Client: My target is the pyridoxal-5'-phosphate-dependent protein subunit beta from Enterobacterales: MINEMMKVPDGATVAAMLRLEQILGRRPGASTGTNFWGMLQVAKRLRAQGQSAALVTLLCDSGERYPDTYYNPQWVAEQIGDIQAWQRELQ

My starting nanobody is: QVQLVESGGGLVQAGGSLRLSCAASGSIANALRVGWYRQAPGKQRELVAAIILGDIIIYADSVKGRFTLSRDNAKNTVYLQMNSLKPEDTAVYYCNVLEEREYWGQGTQVTVSS

This is the structural model for those sequences.
Amino acid sequence: MINEMMKVPDGATVAAMLRLEQILGRRPGASTGTNFWGMLQVAKRLRAQGQSAALVTLLCDSGERYPDTYYNPQWVAEQIGDIQAWQRELQ
Amino acid sequence: QVQLVESGGGLVQAGGSLRLSCAASGSIANALRVGWYRQAPGKQRELVAAIILGDIIIYADSVKGRFTLSRDNAKNTVYLQMNSLKPEDTAVYYCNVLEEREYWGQGTQVTVSS
């Protein structure tokens, strides 16, 4: 059975984490970034169908565990690659 | 050029409710972020709840299910309904709007007694 759950690429998660930091003034964790990315894809689908909904999410983790990985640009470039396409989608 | 005026703070017993309001002097409909931060004595200012990117509402985990953020764009006003208040919710609550620049209100004190 196929359901509507999404698999989110690591690069999309990082892009979401960075965008949320800009908007919120604090570093969220990776699960918050993944949830935000997925929620934006649902929001885009609903808007394309002429629908709207209040979309709610939680800041359920902290970015303190990722300074040497997801918040390290060199690590991201080496382990994940170029994330610019996902960053542009979040603007 | 946007001025923000908070109201609705005060002293309340644990388990009680308060409704905070933030009236903006101009439109907040297109703001990147509209919401509430709080700062308790000796702590850093923290996000409580915000509307971001026009229609996504984010809550801090500590207020999940107890606080509700809403907005009335016709009145340029944002509201924070705070239910089931706990002593750890005691803080100065600040309205915040982010557009091209960031605007803060002067804060309203919320004190929750045990």

What does the site look like?

Consultant: Target helices present a hydrophobic patch, including Ile23, Leu24, Phe36, Met39 and Leu40, with Arg47 nearby. The nanobody's CDR2 covers this patch and forms backbone hydrogen bonds with the target strand from Leu55 to Leu59. Numbering is sequential along each chain, not an antibody scheme. The structures and binding effects are plausible computed estimates, not measurements.

Client: What does p.Leu32Phe + p.Ile57Gln do?

Consultant: Predicted binding is greatly reduced. Originally, CDR1 Leu32 touches target Ile23 and CDR2 Ile57 pairs with the target strand. The mutant cannot be placed reliably, so neither edit can be singled out.

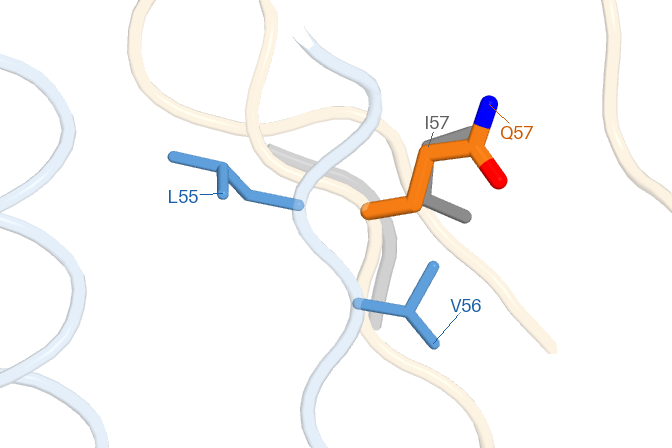
The edit p.Ile57Gln near target Leu55 and Val56, with the old side chain gray, the new one orange and target residues blue. Dashes in these pictures mark polar contacts in a single prediction; some don't hold up in repeat predictions, and the text doesn't count them.

Client: And p.Ile58Tyr + p.Tyr59Val, in CDR2?

Consultant: Predicted binding is improved, making this the best design so far. Tyr58 keeps target Leu24 and trades target Thr57 and Leu59 for Cys60. Val59 rests against target Thr57 but lacks its predecessor's backbone hydrogen bonds. Elsewhere, binder Asp55 gains target Ala43. These mixed changes do not clearly explain the gain.

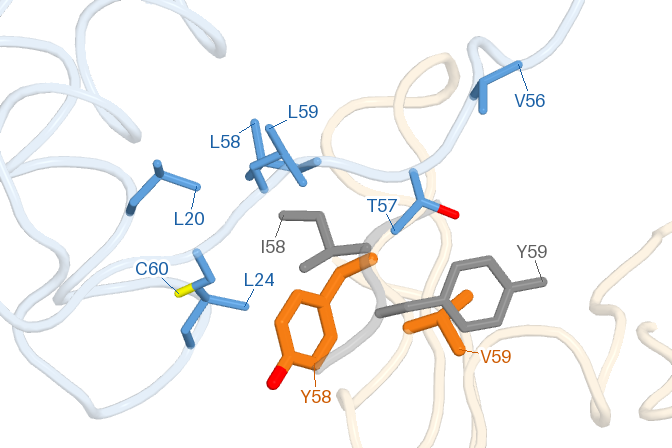
The edits p.Ile58Tyr + p.Tyr59Val with target Leu20, Leu24 and Val56 through Cys60.

Client: What about p.Asp55Val + p.Ile56Gly, in the same loop?

Consultant: This mutant is predicted to destabilize the complex severely, and has no dependable pose. Asp55 forms a salt bridge with target Arg47, while Ile56 sits against target Phe36, Met39 and Leu40. Removing both the charge and that hydrophobic side chain probably costs two anchors.

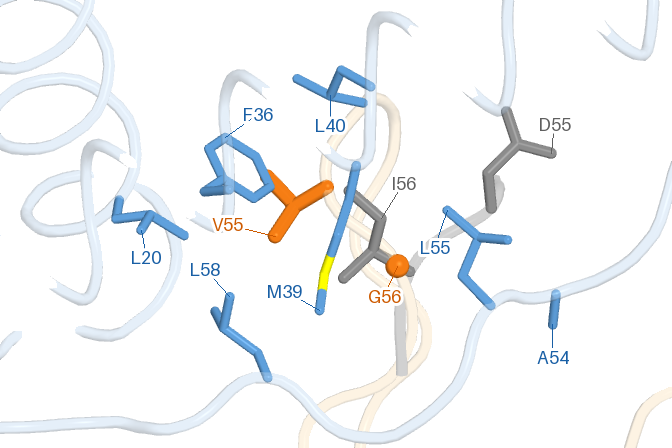
The edits p.Asp55Val + p.Ile56Gly laid onto the earlier pose, near target Phe36, Met39 and Leu40.

Client: How does p.Arg33Lys + p.Ile56Val fare?

Consultant: It is predicted to stabilize the complex, and both edits carry forward. In CDR1, Lys33 keeps arginine's hydrogen bond to the target Ile23 backbone and adds packing there. CDR3 Leu98 now reaches that residue too. Binder Val56 still meets target Phe36, Met39 and Leu40, so valine seems large enough. Better packing may outweigh the loss of some strand hydrogen bonding.

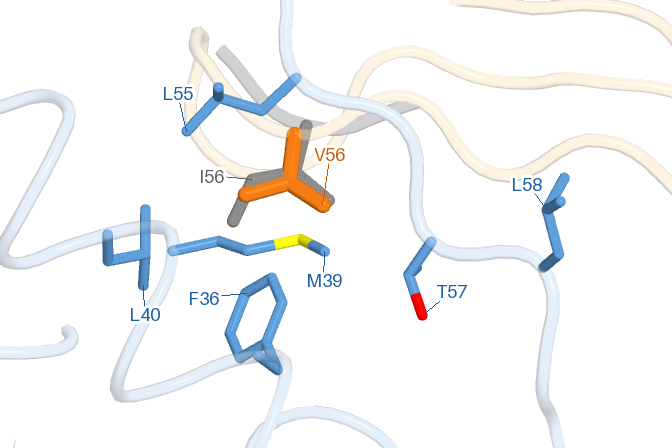
The edit p.Ile56Val with target Phe36, Met39 and Leu40.

Client: And p.Asp55Ala + p.Val56Ile?

Consultant: Predicted binding is reduced. Ala55 gains a backbone hydrogen bond to target Leu55 but gives up target Ala43 and the Arg47 salt bridge. Ile56 keeps valine's contacts and adds target Leu55, so the shortened side chain at 55 is the likelier cause.

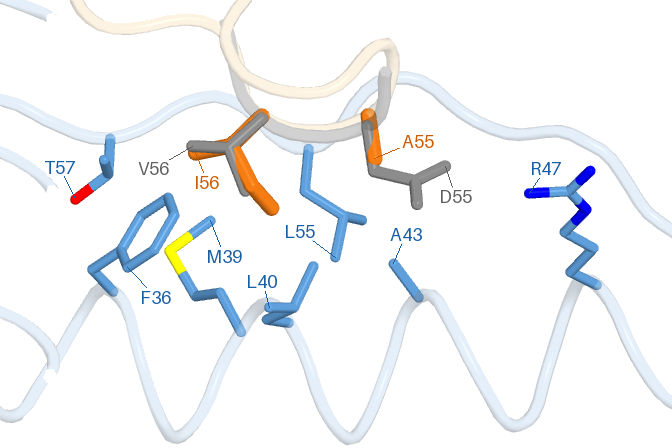
The edits p.Asp55Ala + p.Val56Ile with target Phe36, Leu40, Ala43 and Arg47.

Client: What happens with p.Leu53Phe + p.Tyr58Asp?

Consultant: Predicted binding is sharply reduced, with no trustworthy placement. Beforehand, CDR2 Leu53 contacts target Ile23, Phe36 and Leu40, and Tyr58 hydrogen-bonds to target Arg26. A rigid ring might crowd the patch, or aspartate might bury a charge beside it.

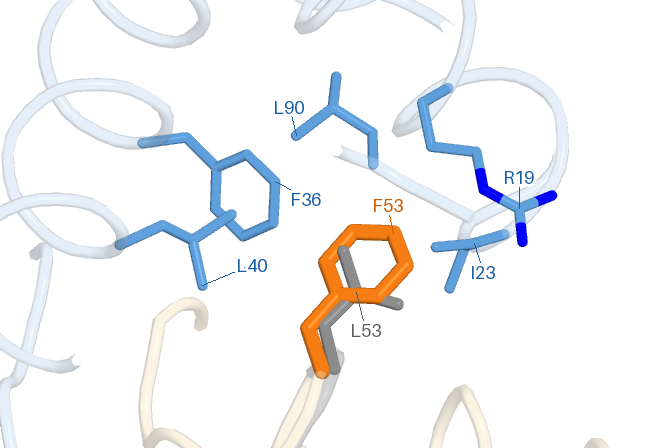
The edit p.Leu53Phe laid onto the earlier pose, near target Ile23, Phe36 and Leu40.

Client: How about p.Ile57Thr + p.Tyr58Ile?

Consultant: Predicted binding is improved, and this mutant becomes the best design so far. Ile58 exchanges the hydrogen bond with target Arg26 for hydrophobic contact with target Leu20, Phe36 and Leu59. Binder Thr57 keeps its strand pairing and adds contact with target Val56. Binder Val59 and framework Tyr37 gain hydrogen bonds to the target backbone. The loop appears better seated, though neither edit is isolated.

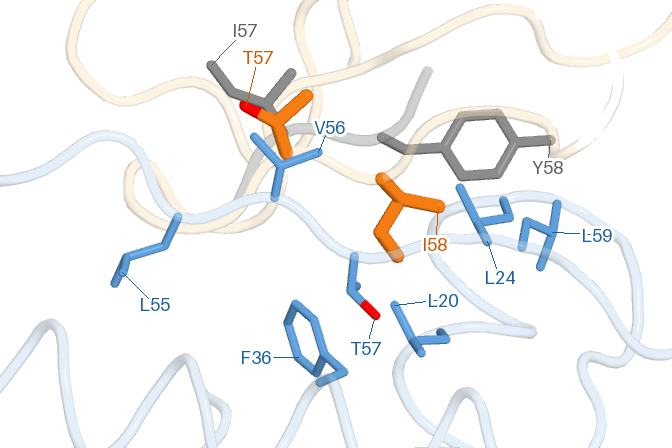
The edits p.Ile57Thr + p.Tyr58Ile with target Leu20, Phe36, Val56 and Leu59.

Client: And p.Val34Leu + p.Val56Gly?

Consultant: The pair is predicted to destabilize the complex greatly. CDR1 position 34 makes no consistent target contact either way. Gly56 only grazes target Phe36, Met39 and Leu40, which valine covers, suggesting that this patch needs a side chain to fill it.

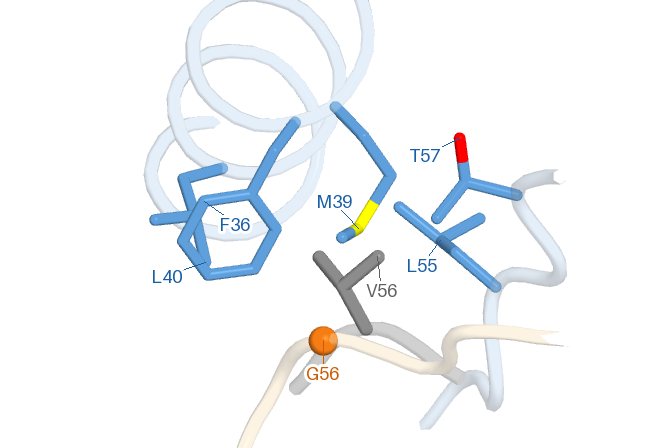
The edit p.Val56Gly with target Phe36, Met39 and Leu40.

Client: What does p.Leu32Asn + p.Leu98Pro do?

Consultant: Predicted binding is much reduced. Asn32 loses leucine's faint contact with target Arg19 and Ile23. Pro98 still touches target Ile23, but the nanobody shifts: Lys33 lets go of that residue, and Tyr37 switches its hydrogen bond from target Leu24 to Ile23. Proline's backbone constraint may contribute.

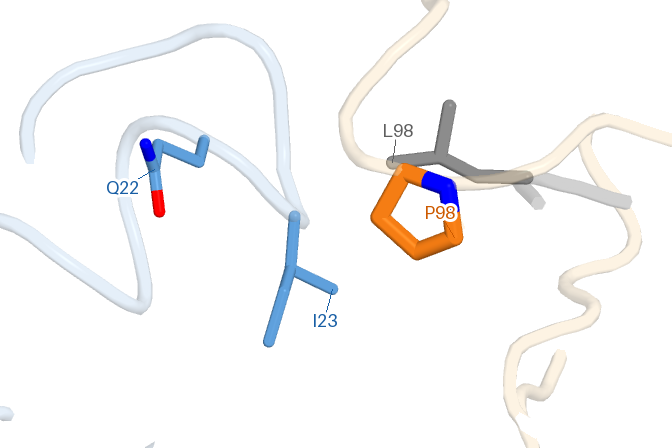
The edit p.Leu98Pro with target Gln22 and Ile23.

Client: And p.Val56Pro + p.Leu98His?

Consultant: A large reduction in binding is predicted, and no reliable pose emerges. Binder Val56 covers the patch around target Phe36, and Leu98 meets target Ile23. Proline could distort the neighboring strand pairing, while the more polar histidine may suit target Ile23 poorly.

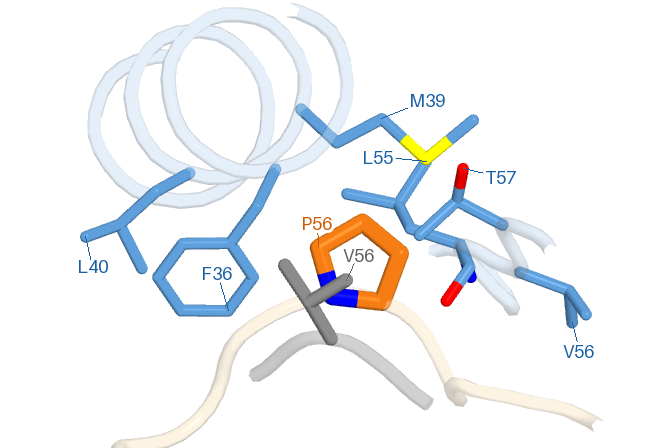
The edit p.Val56Pro laid onto the earlier pose, near target Phe36, Met39 and Leu40.

Client: What about p.Ile52Leu + p.Leu53Trp, in CDR2?

Consultant: These edits are predicted to destabilize the complex. Both original residues contact target Ile23 and Phe36. Leu52 moves from target Ile23 to Leu24, and Trp53 additionally reaches target Arg19 and Leu90. However, binder Asp55 loses target Ala43 and binder Ile58 loses target Phe36, so the added bulk may unseat the rest of the loop.

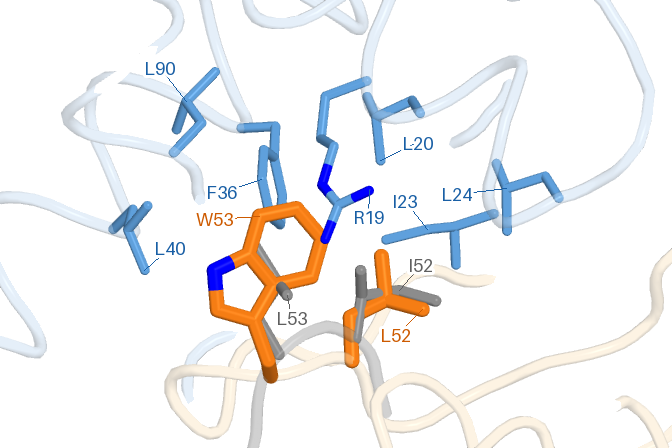
The edits p.Ile52Leu + p.Leu53Trp with target Arg19, Ile23, Leu24, Phe36 and Leu90.

Client: How does p.Leu53Ile + p.Thr57Lys compare?

Consultant: Predicted binding is greatly reduced. Both positions retain their contacts, but binder Asp55 loses target Ala43 and the Arg47 salt bridge, and binder Val56 loses target Leu40. The damage seems indirect, perhaps from the new positive charge or the altered branching.

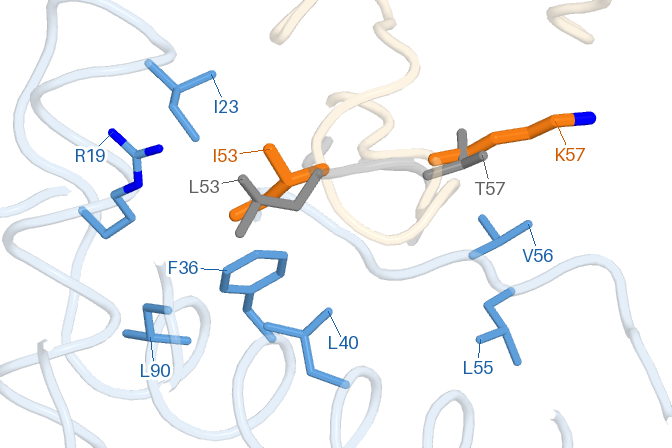
The edits p.Leu53Ile + p.Thr57Lys with target Ile23, Phe36, Leu55 and Val56.

Client: And p.Asp55Ile + p.Thr57Ser?

Consultant: This mutant has reduced predicted binding. Ser57 preserves threonine's contacts, whereas Ile55 keeps target Leu40 but loses Ala43 and Arg47. That makes position 55 the likelier source.

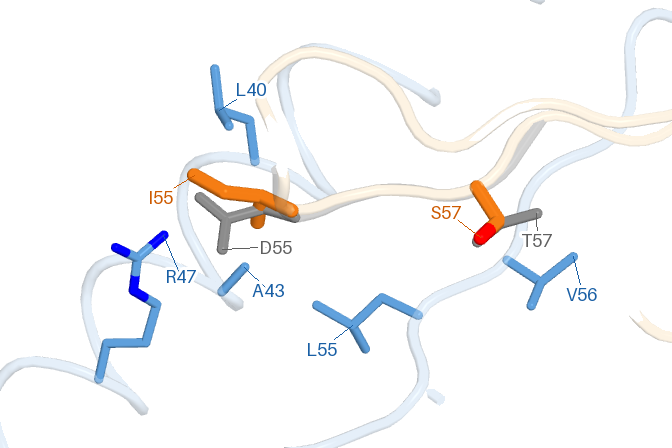
The edits p.Asp55Ile + p.Thr57Ser with target Leu40, Ala43, Arg47 and Val56.

Client: What happens with p.Leu32Met + p.Leu53Met?

Consultant: Predicted binding is essentially unchanged, and the edits are not kept. Met32 engages target Ile23 more fully. Met53 leaves that residue, keeps target Phe36 and reaches Leu40 and Leu90, while binder Ile58 loses target Phe36. These flexible hydrophobic side chains seem to redistribute contact without a net gain.

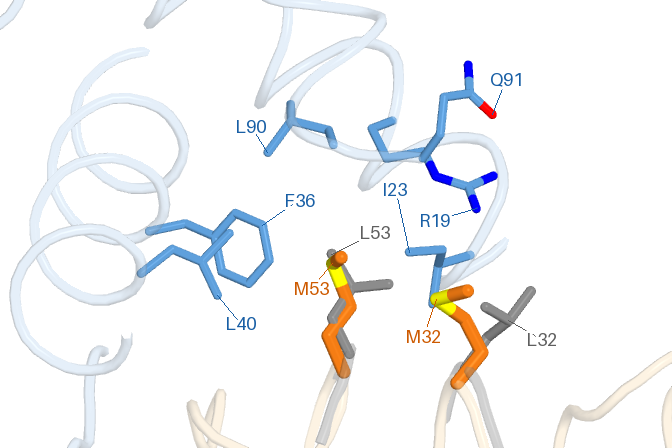
The edits p.Leu32Met + p.Leu53Met with target Ile23, Phe36, Leu40 and Leu90.

Client: How about p.Asp55Leu + p.Leu98Phe?

Consultant: It leaves predicted binding about the same, so the best design so far stands. Binder Leu55 cannot form the salt bridge, yet still lies against target Leu40, Ala43 and Arg47. Phe98 retains target Ile23, which binder Leu32 now also engages. Nonpolar contact may substitute for the charge pair, unless Phe98 is masking a loss.

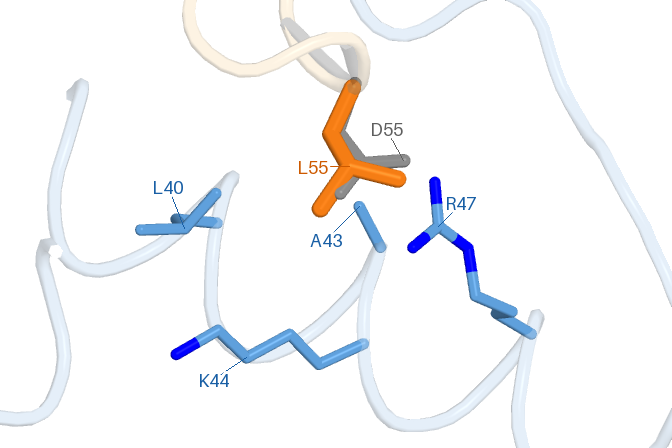
The edit p.Asp55Leu with target Leu40, Ala43, Lys44 and Arg47.

Client: And p.Ile52Tyr + p.Thr57Ile?

Consultant: This is predicted to destabilize the complex severely, leaving no credible pose. Ile52 fits against target Ile23 and Phe36, and binder Thr57 pairs with the target strand. Earlier designs accommodate Ile57, so crowding by the tyrosine is the stronger suspicion.

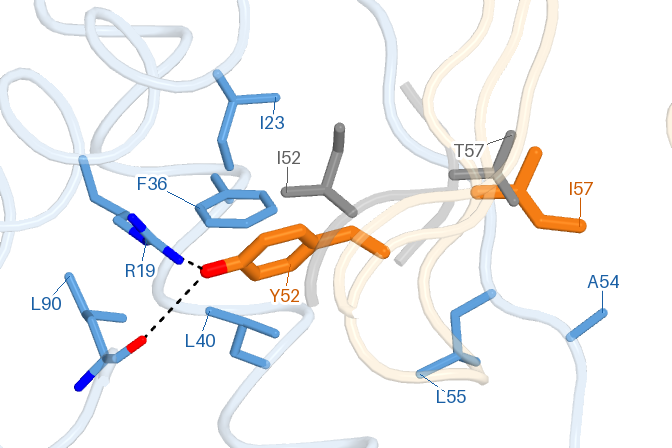
The edits p.Ile52Tyr + p.Thr57Ile near target Ile23, Phe36 and Leu55.

Client: Which design is best overall?

Consultant: The one carrying p.Arg33Lys + p.Ile56Val + p.Ile57Thr + p.Tyr59Val, with position 58 back at isoleucine. Its predicted binding is greatly improved over the start, and its interface is modelled with confidence.

Its sequence is: QVQLVESGGGLVQAGGSLRLSCAASGSIANALKVGWYRQAPGKQRELVAAIILGDVTIVADSVKGRFTLSRDNAKNTVYLQMNSLKPEDTAVYYCNVLEEREYWGQGTQVTVSS

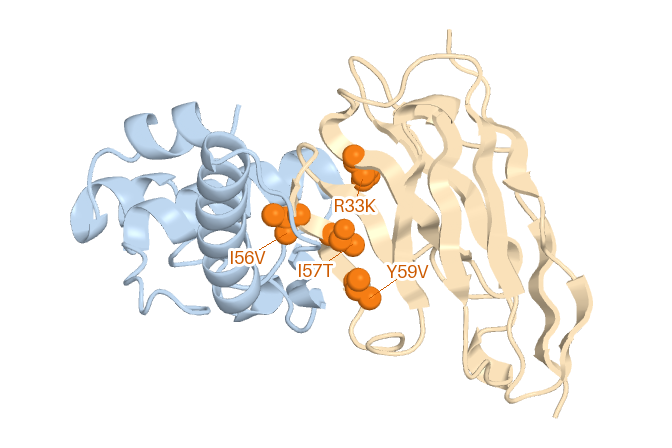
The whole final complex, with the target pale blue, the binder pale orange and side chains that differ from the start as orange spheres.

Client: So what does this target want from a binder?

Consultant: The predictions favor a CDR2 that pairs with the target strand through binder Thr57 and Val59, while moderately sized aliphatic side chains, binder Ile52, Leu53, Val56 and Ile58, surround target Phe36. Position 55 does best when it reaches both target Ala43 and Arg47, as aspartate and leucine do. Outside CDR2, binder Lys33 and Tyr37 hydrogen-bond to the backbone of target Ile23 and Leu24, and a hydrophobic residue at 98 leans on target Ile23.

The predictions disfavor glycine or proline at 56, aromatic rings at 52 or 53, alanine or beta-branched residues at 55, long polar side chains at 57, aspartate at 58, and proline or histidine at 98. Every mutant combines two edits, so these single-position preferences remain inferences.